Minibinder variants against Methanothrix thermoacetophila cytidylate kinase

The target was cytidylate kinase from Methanothrix thermoacetophila.

Target sequence: MIITISGPPGSGTSTLARGLSEVLGVRWVNSGDLFRRIAAERGLSLKELGRLAEQGPEIDYLIDDAQRSLAKSGSGIFEGRLAGHMLDADLKIMLKTSLSVRASRIAKRENKSIEEALSEARAREECEARRYKMYYNIDINDLSIYDLIIDTGRWDERGTLSIALAAIRALK

Starting binder sequence: SALAAAAEALLAEMDERDAAGDLDKELIDRGLKMFVKLLDRYIDLRKKLGPNSPETKKSARLLKRFFRMYFRAFVAFDNDDRAANSAASQ

Predicted starting complex, target first:
Amino acid sequence: MIITISGPPGSGTSTLARGLSEVLGVRWVNSGDLFRRIAAERGLSLKELGRLAEQGPEIDYLIDDAQRSLAKSGSGIFEGRLAGHMLDADLKIMLKTSLSVRASRIAKRENKSIEEALSEARAREECEARRYKMYYNIDINDLSIYDLIIDTGRWDERGTLSIALAAIRALK
Amino acid sequence: SALAAAAEALLAEMDERDAAGDLDKELIDRGLKMFVKLLDRYIDLRKKLGPNSPETKKSARLLKRFFRMYFRAFVAFDNDDRAANSAASQ
């Protein structure tokens, strides 16, 4: 069983993926922490690595190829902005949340001002949209591929998990 | 080359230790360092010789093979480490 979880930064994708992985007893596959580790190894901020990734598709293609390879080898929760587009999944979940709510969550998590978090969230989202259109011809604002869309501004972490589990149970 | 030989040796080590359930942070950290070296080599070759030169293509194939194994090991280690930390916290 392949489940994808996608959403913009601060939408709660990691919290949901962790909860589903724990309840279902399946692996959680994500690349978010890896991108941060690559940045650190190169002596770059995450923002600087994002800008470097816009100059060529190497890192994005490697991650997507590795995720596809893992999806062929067994069940899992695949977290990633492109996971729903790249994988043949049994359930494709999209989390959405207003930019202001997402910026507030990011500001608290990263211990920075809300204004800094807003600026960085906008920049990161624009960078992702450009890369995905450039390298894959994908419009990340086209939600038609997703089976379930959850507003995590409306539902807290427990509610979001309960809704996702109900959808998974309904597949059978 | 020496870099390619070192990469193949580490790839094989990661494959063996993943199969044995013997992944640790030190191995994952070495895997990351090698990945970055291979990526930098590929980018340099692409700039100097273009994407279609035999040297660039050979580098790309090694980079892709290495990263597939590294990513598998990274995910396996991260999931095992998360489970161990959760149990220890209780």

All structures and binding outcomes here are predictions, with no affinity measurements behind them.

The first variant, R68Q+Y70F, ranked worse than the starting binder, which remained the working design. R68 had formed a salt bridge with target D65, whereas Q68 rested against target A66, and binder K64 also lost its bridge to D65. Either ring at position 70 touched target L34. Leaving the target's aspartate without a positive partner was a plausible cause, though neither mutation was tested alone.

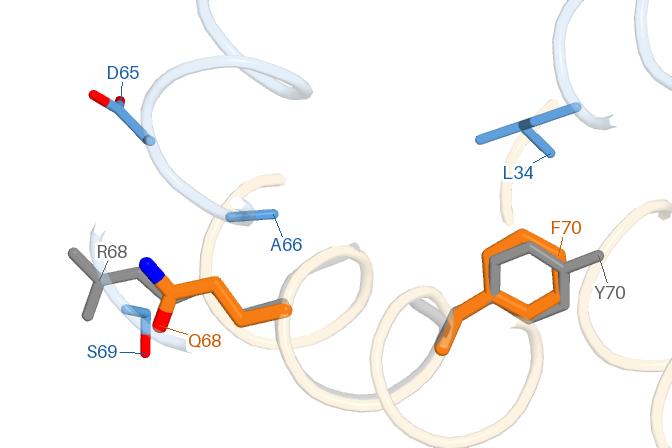
R68Q+Y70F near target L34, D65, A66 and S69, with old side chains gray, new ones orange and target residues blue. In every panel, a dashed line is a polar contact in that particular model; the description keeps to bonds found in a majority of the models.

L32Q+K64R+F74M left predicted affinity about the same and was not kept. Q32 traded leucine's packing against target R37, I38 and E41 for a hydrogen bond to E41. R64 lay against target L62 instead of pairing with D65, and M74 only grazed target N30 and R37, where phenylalanine had covered L34 and R37. New packing by binder L39, D40 and I43 may have offset these losses.

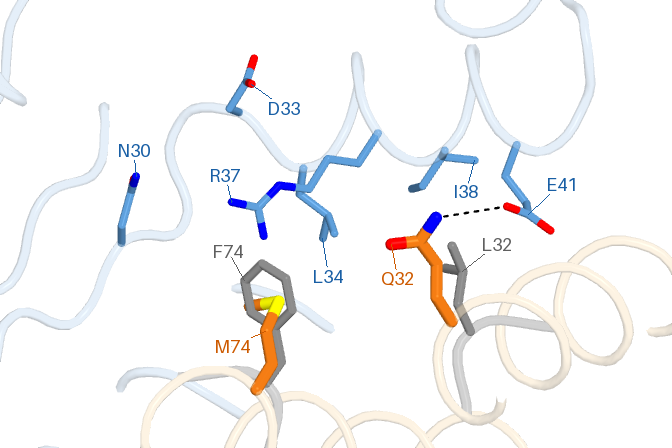
L32Q+F74M beside target N30, D33, L34, R37, I38 and E41.

F35L alone ranked level with the working design and was set aside. The phenylalanine had touched target I38 and L62, while the smaller leucine merely brushed target L34, suggesting that the ring's contacts were dispensable.

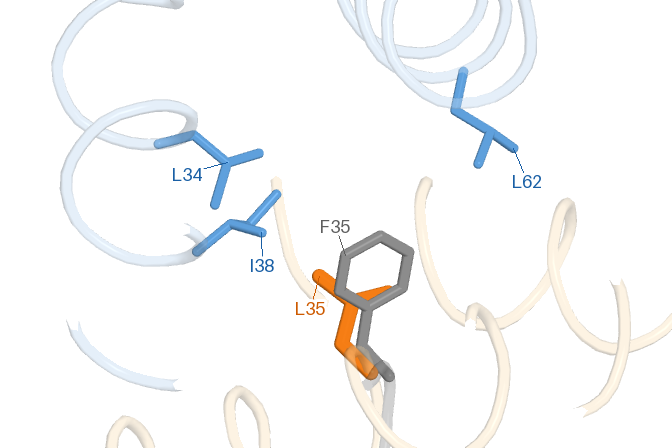
F35L with target L34, I38 and L62.

L32W+D40G+R68K made no appreciable difference in silico and was dropped. W32 reached target L34 in place of E41 while still touching R37 and I38. G40 gave up a salt bridge to target R42. K68 preserved the bridge to target D65 as binder K64 lost its own, so one positive partner there may have been enough.

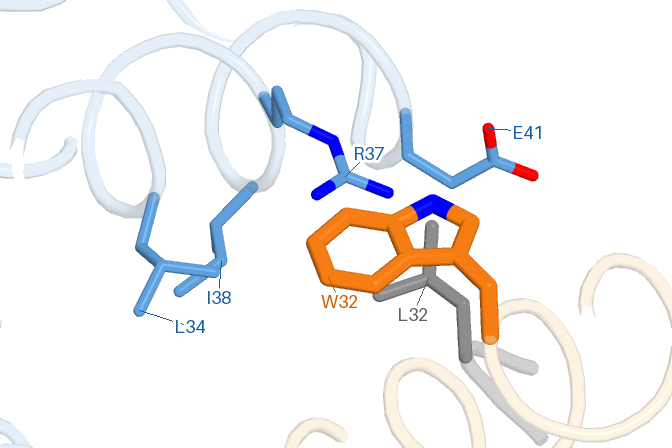
L32W against target L34, R37, I38 and E41.

With F35L+K64R+F77Y, predicted binding was essentially unchanged, and the starting binder stayed in place. L35 kept target I38 but not L62. R64 lay against target L62 and D65 without lysine's salt bridge, and position 77 made no lasting contact with either side chain.

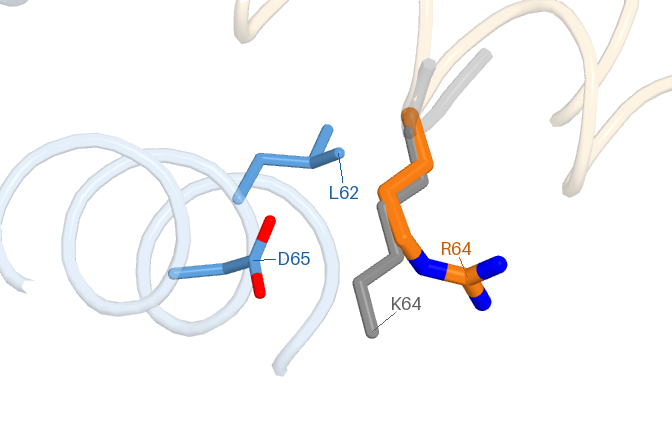
K64R next to target L62 and D65.

I43R outperformed the starting binder in silico and became the working design. The isoleucine, on the binder's second helix, had only skimmed target R42. Arginine packed against target E58 and formed a salt bridge with it, and binder L39 also gained contact with that glutamate. A long, positive side chain apparently suited this acidic spot well enough to outweigh the contacts that binder K33 and V36 lost with target E41.

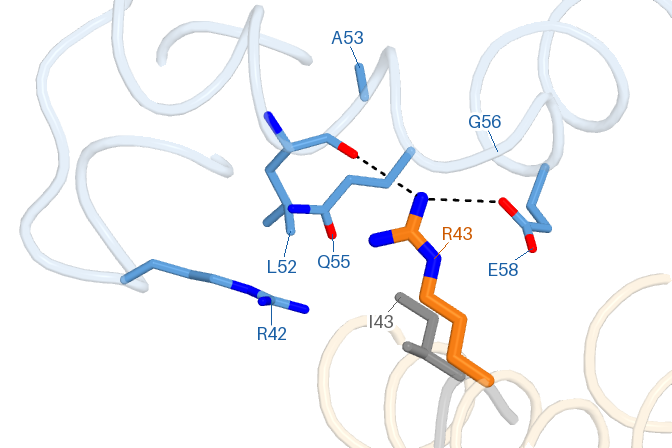
I43R among target R42, L52, A53, Q55, G56 and E58.

K64M+R82Q was predicted to impair binding and was discarded. M64 still touched target D65 but lost the salt bridge and the contact with target L62. Q82 stayed against target W28 without arginine's hydrogen bond to target S21. Binder R43 also lost its packing on target E58 and came near the like-charged target R42. Since earlier variants had shed the bridge at position 64 without a net penalty, that loss alone was an unconvincing explanation.

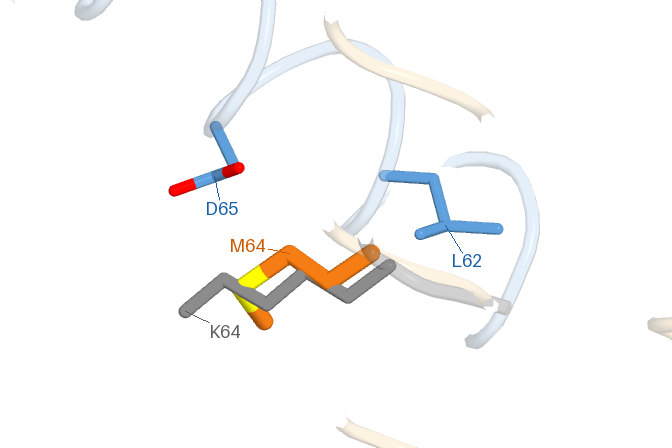
K64M beside target L62 and D65.

F35L, now in the presence of R43, ranked about the same as the working design and was not adopted. Packing against target I38 and L62 dwindled to a light touch on I38, while binder K33 and V36 regained target E41. Again the ring appeared unnecessary.

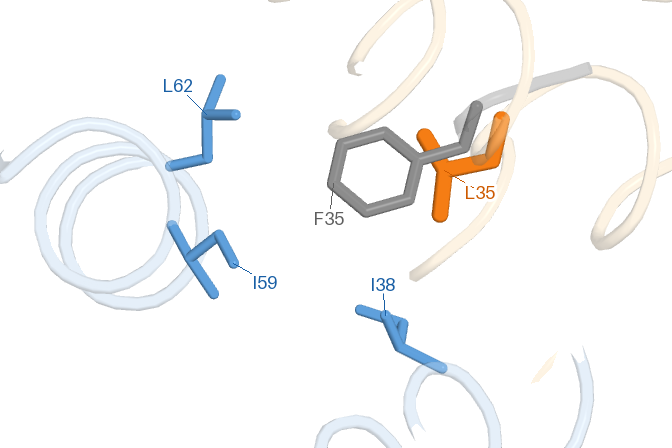
F35L near target I38, I59 and L62.

By the model, R72K was about as likely to bind as the working design, which was retained. Both side chains leaned on target L70, presumably through the hydrocarbon stretch that arginine and lysine share.

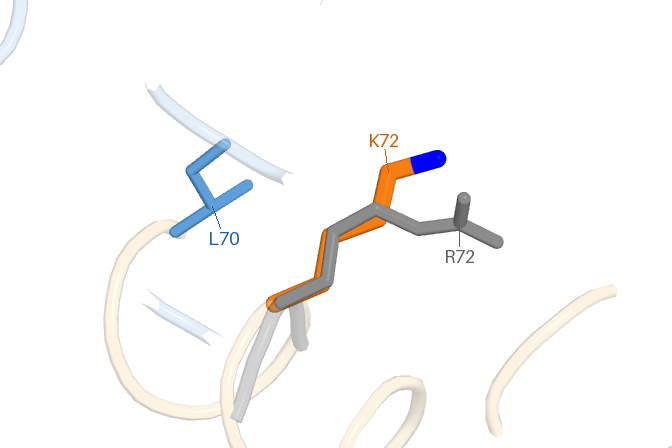
R72K with target L70.

K64R+Y70F had a neutral effect on the ranking and was left out. R64 kept the salt bridge to target D65 but not lysine's packing there or on target L62. F70 settled against target L34, which the tyrosine only grazed in this working design. Elsewhere, binder D29 gained a bridge to target R37 and binder R46 lost one to target E58, possibly an even trade.

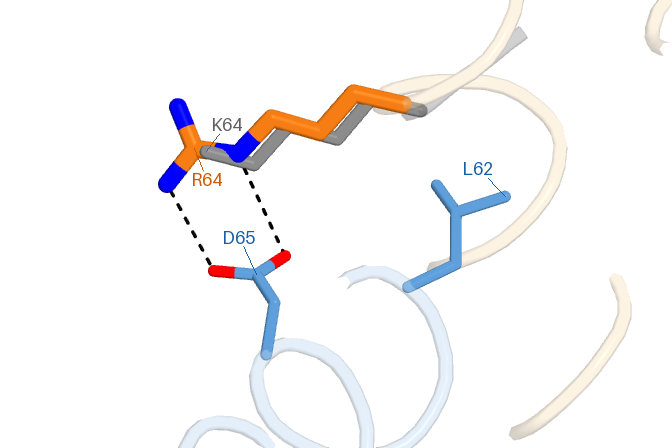
K64R alongside target L62 and D65.

For L32V+R46K+D81Q, predicted affinity held steady, and none of the mutations was carried forward from this variant. Valine covered target R37 and I38 as leucine had, K46 preserved the salt bridge to target E58, and position 81 had no stable contact before or after. The mutated sites thus seemed to do much the same jobs.

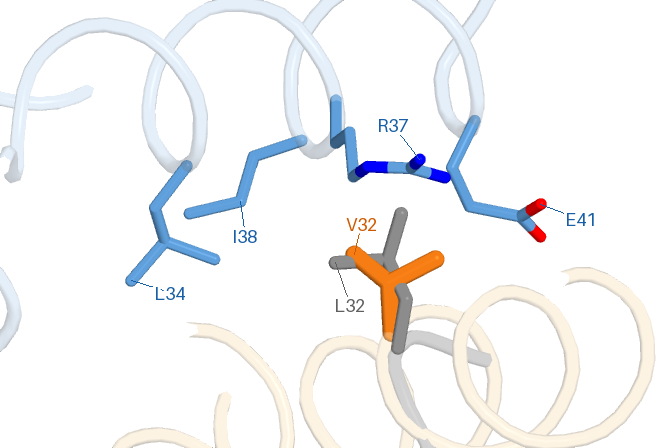
L32V near target L34, R37, I38 and E41.

With L32V+F74M, predicted affinity increased, and both mutations joined I43R in the working design. V32 again touched target R37 and I38. On the third helix, M74 lay against target L34, whereas F74 had rested on target R37. Binder I28 and V36 gained packing on target R37 and E41, respectively. A flexible methionine may have fitted this surface better alongside the compact valine, but each mutation had also appeared in a neutral variant, so neither could take the credit alone.

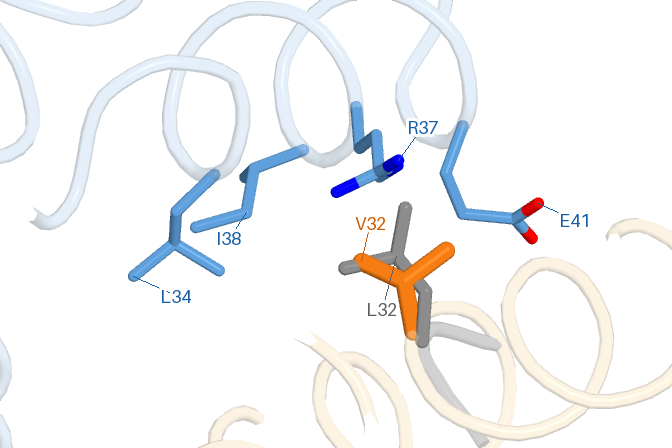
L32V with target L34, R37, I38 and E41 around it.

F35L+F67G+D80A was predicted to improve binding and became the working design. This time L35 retained both target I38 and L62. F67 had packed against target L34, L62, I63 and A66, while glycine scarcely reached L62 and A66. Position 80 had no persistent contact either way. Binder V32, L39 and R68 gained packing on target E41, L62 and S69, respectively. Removing bulk may have let the helices sit more snugly on the target, although the individual contributions were not separated.

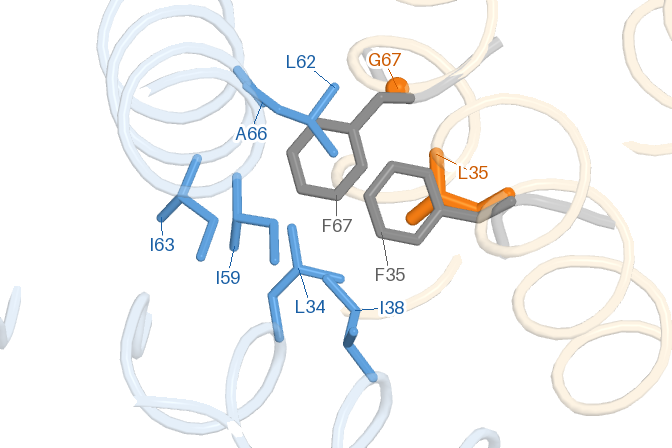
F35L+F67G among target L34, I38, I59, L62, I63 and A66.

The reversion L35F underperformed in silico, so leucine stayed. Both side chains touched target I38 and L62, but with the ring restored, binder L39 lost target L62 and binder Y42 lost target E58. The larger residue may have disturbed its neighbors' fit. Because F35L had been neutral earlier, the preference for leucine seemed to depend on the mutations acquired since, perhaps F67G.

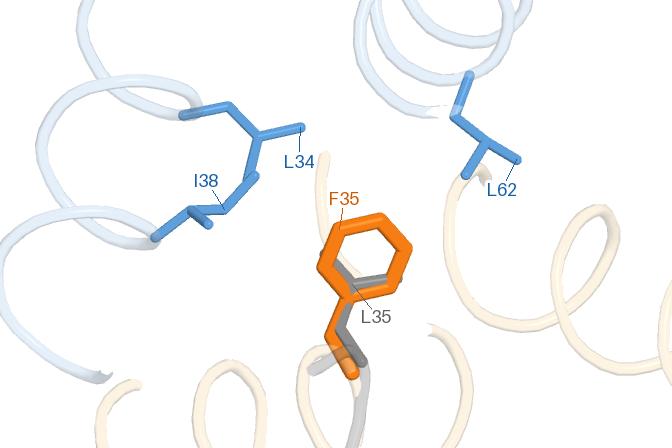
L35F beside target L34, I38 and L62.

D15K+I28L ranked on a par with the working design and was not kept. Position 15, on the first helix, had no lasting contact with either charge, and both residues at position 28 only brushed target R37, consistent with both sites being peripheral.

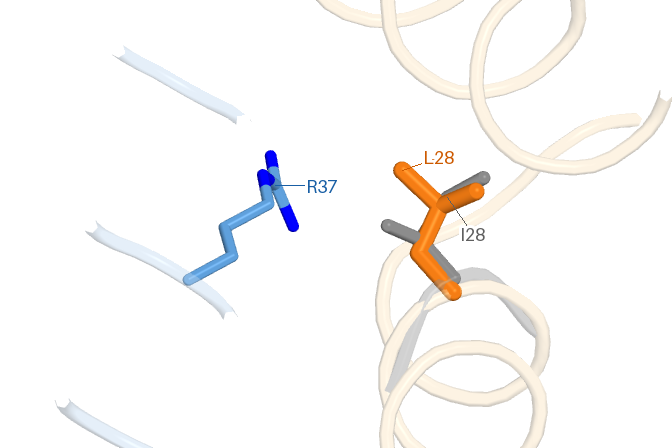
I28L next to target R37.

Y70W decreased predicted affinity, and tyrosine was retained. Tryptophan kept the contact with target L34 and added target R37, but binder V32, L35 and M74 lost their packing on target E41, I38 and D33, respectively. The bigger ring probably gained its contact at the expense of the surrounding fit.

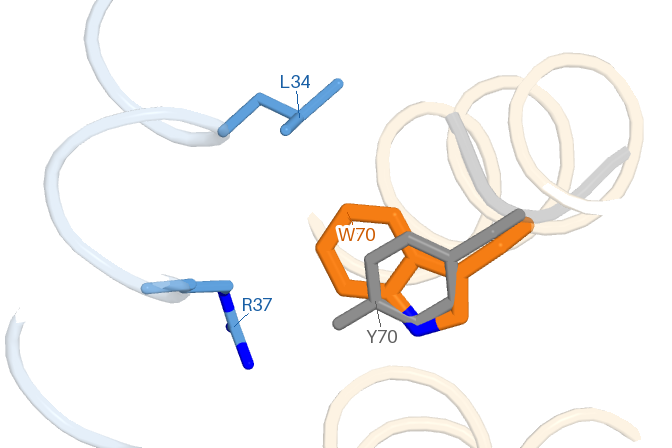
Y70W against target L34 and R37.

The best design overall carried L32V+L35 in place of the original L32 and F35, together with I43R+F67G+F74M+D80A. It ranked far better than the starting binder, and its interface was predicted with confidence.

Final binder sequence: SALAAAAEALLAEMDERDAAGDLDKELIDRGVKMLVKLLDRYRDLRKKLGPNSPETKKSARLLKRFGRMYFRAMVAFDNADRAANSAASQ

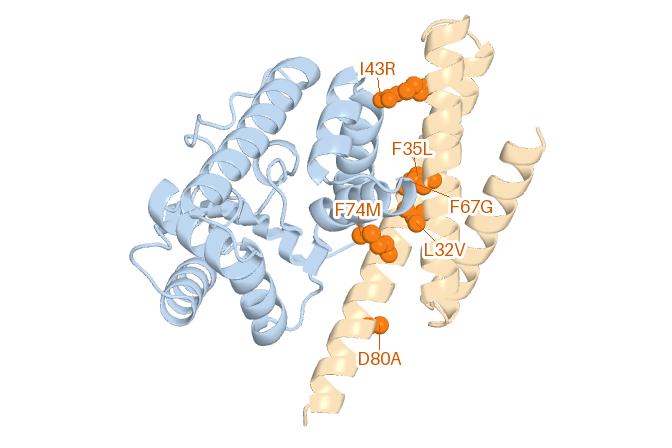
The whole final complex, with the target pale blue, the binder pale orange and side chains that differ from the start as orange spheres.

The predictions favored a hydrophobic center made mostly of modest side chains. On the binder's second helix, V32, L35 and L39 together covered target I38, I59 and L62. On the third, F71 spread across target V29, S31, L34, A66, Q67 and L70, flanked by Y70, M74 and V75, with glycine at position 67. Binder L39, F71 and V75 were never varied, so their importance was inferred from contacts alone, as was that of N79 and R82, which hydrogen-bonded to the backbone of target W28.

Around that center, the model favored long, positive side chains facing the target's acids, most clearly arginine at binder position 43 for target E58, and probably arginine or lysine at 68 for target D65. The changes it disfavored were tryptophan at 70, phenylalanine at 35 once the nearby residues had been slimmed, and the paired mutations that removed positive charge from 68 or from both 64 and 82.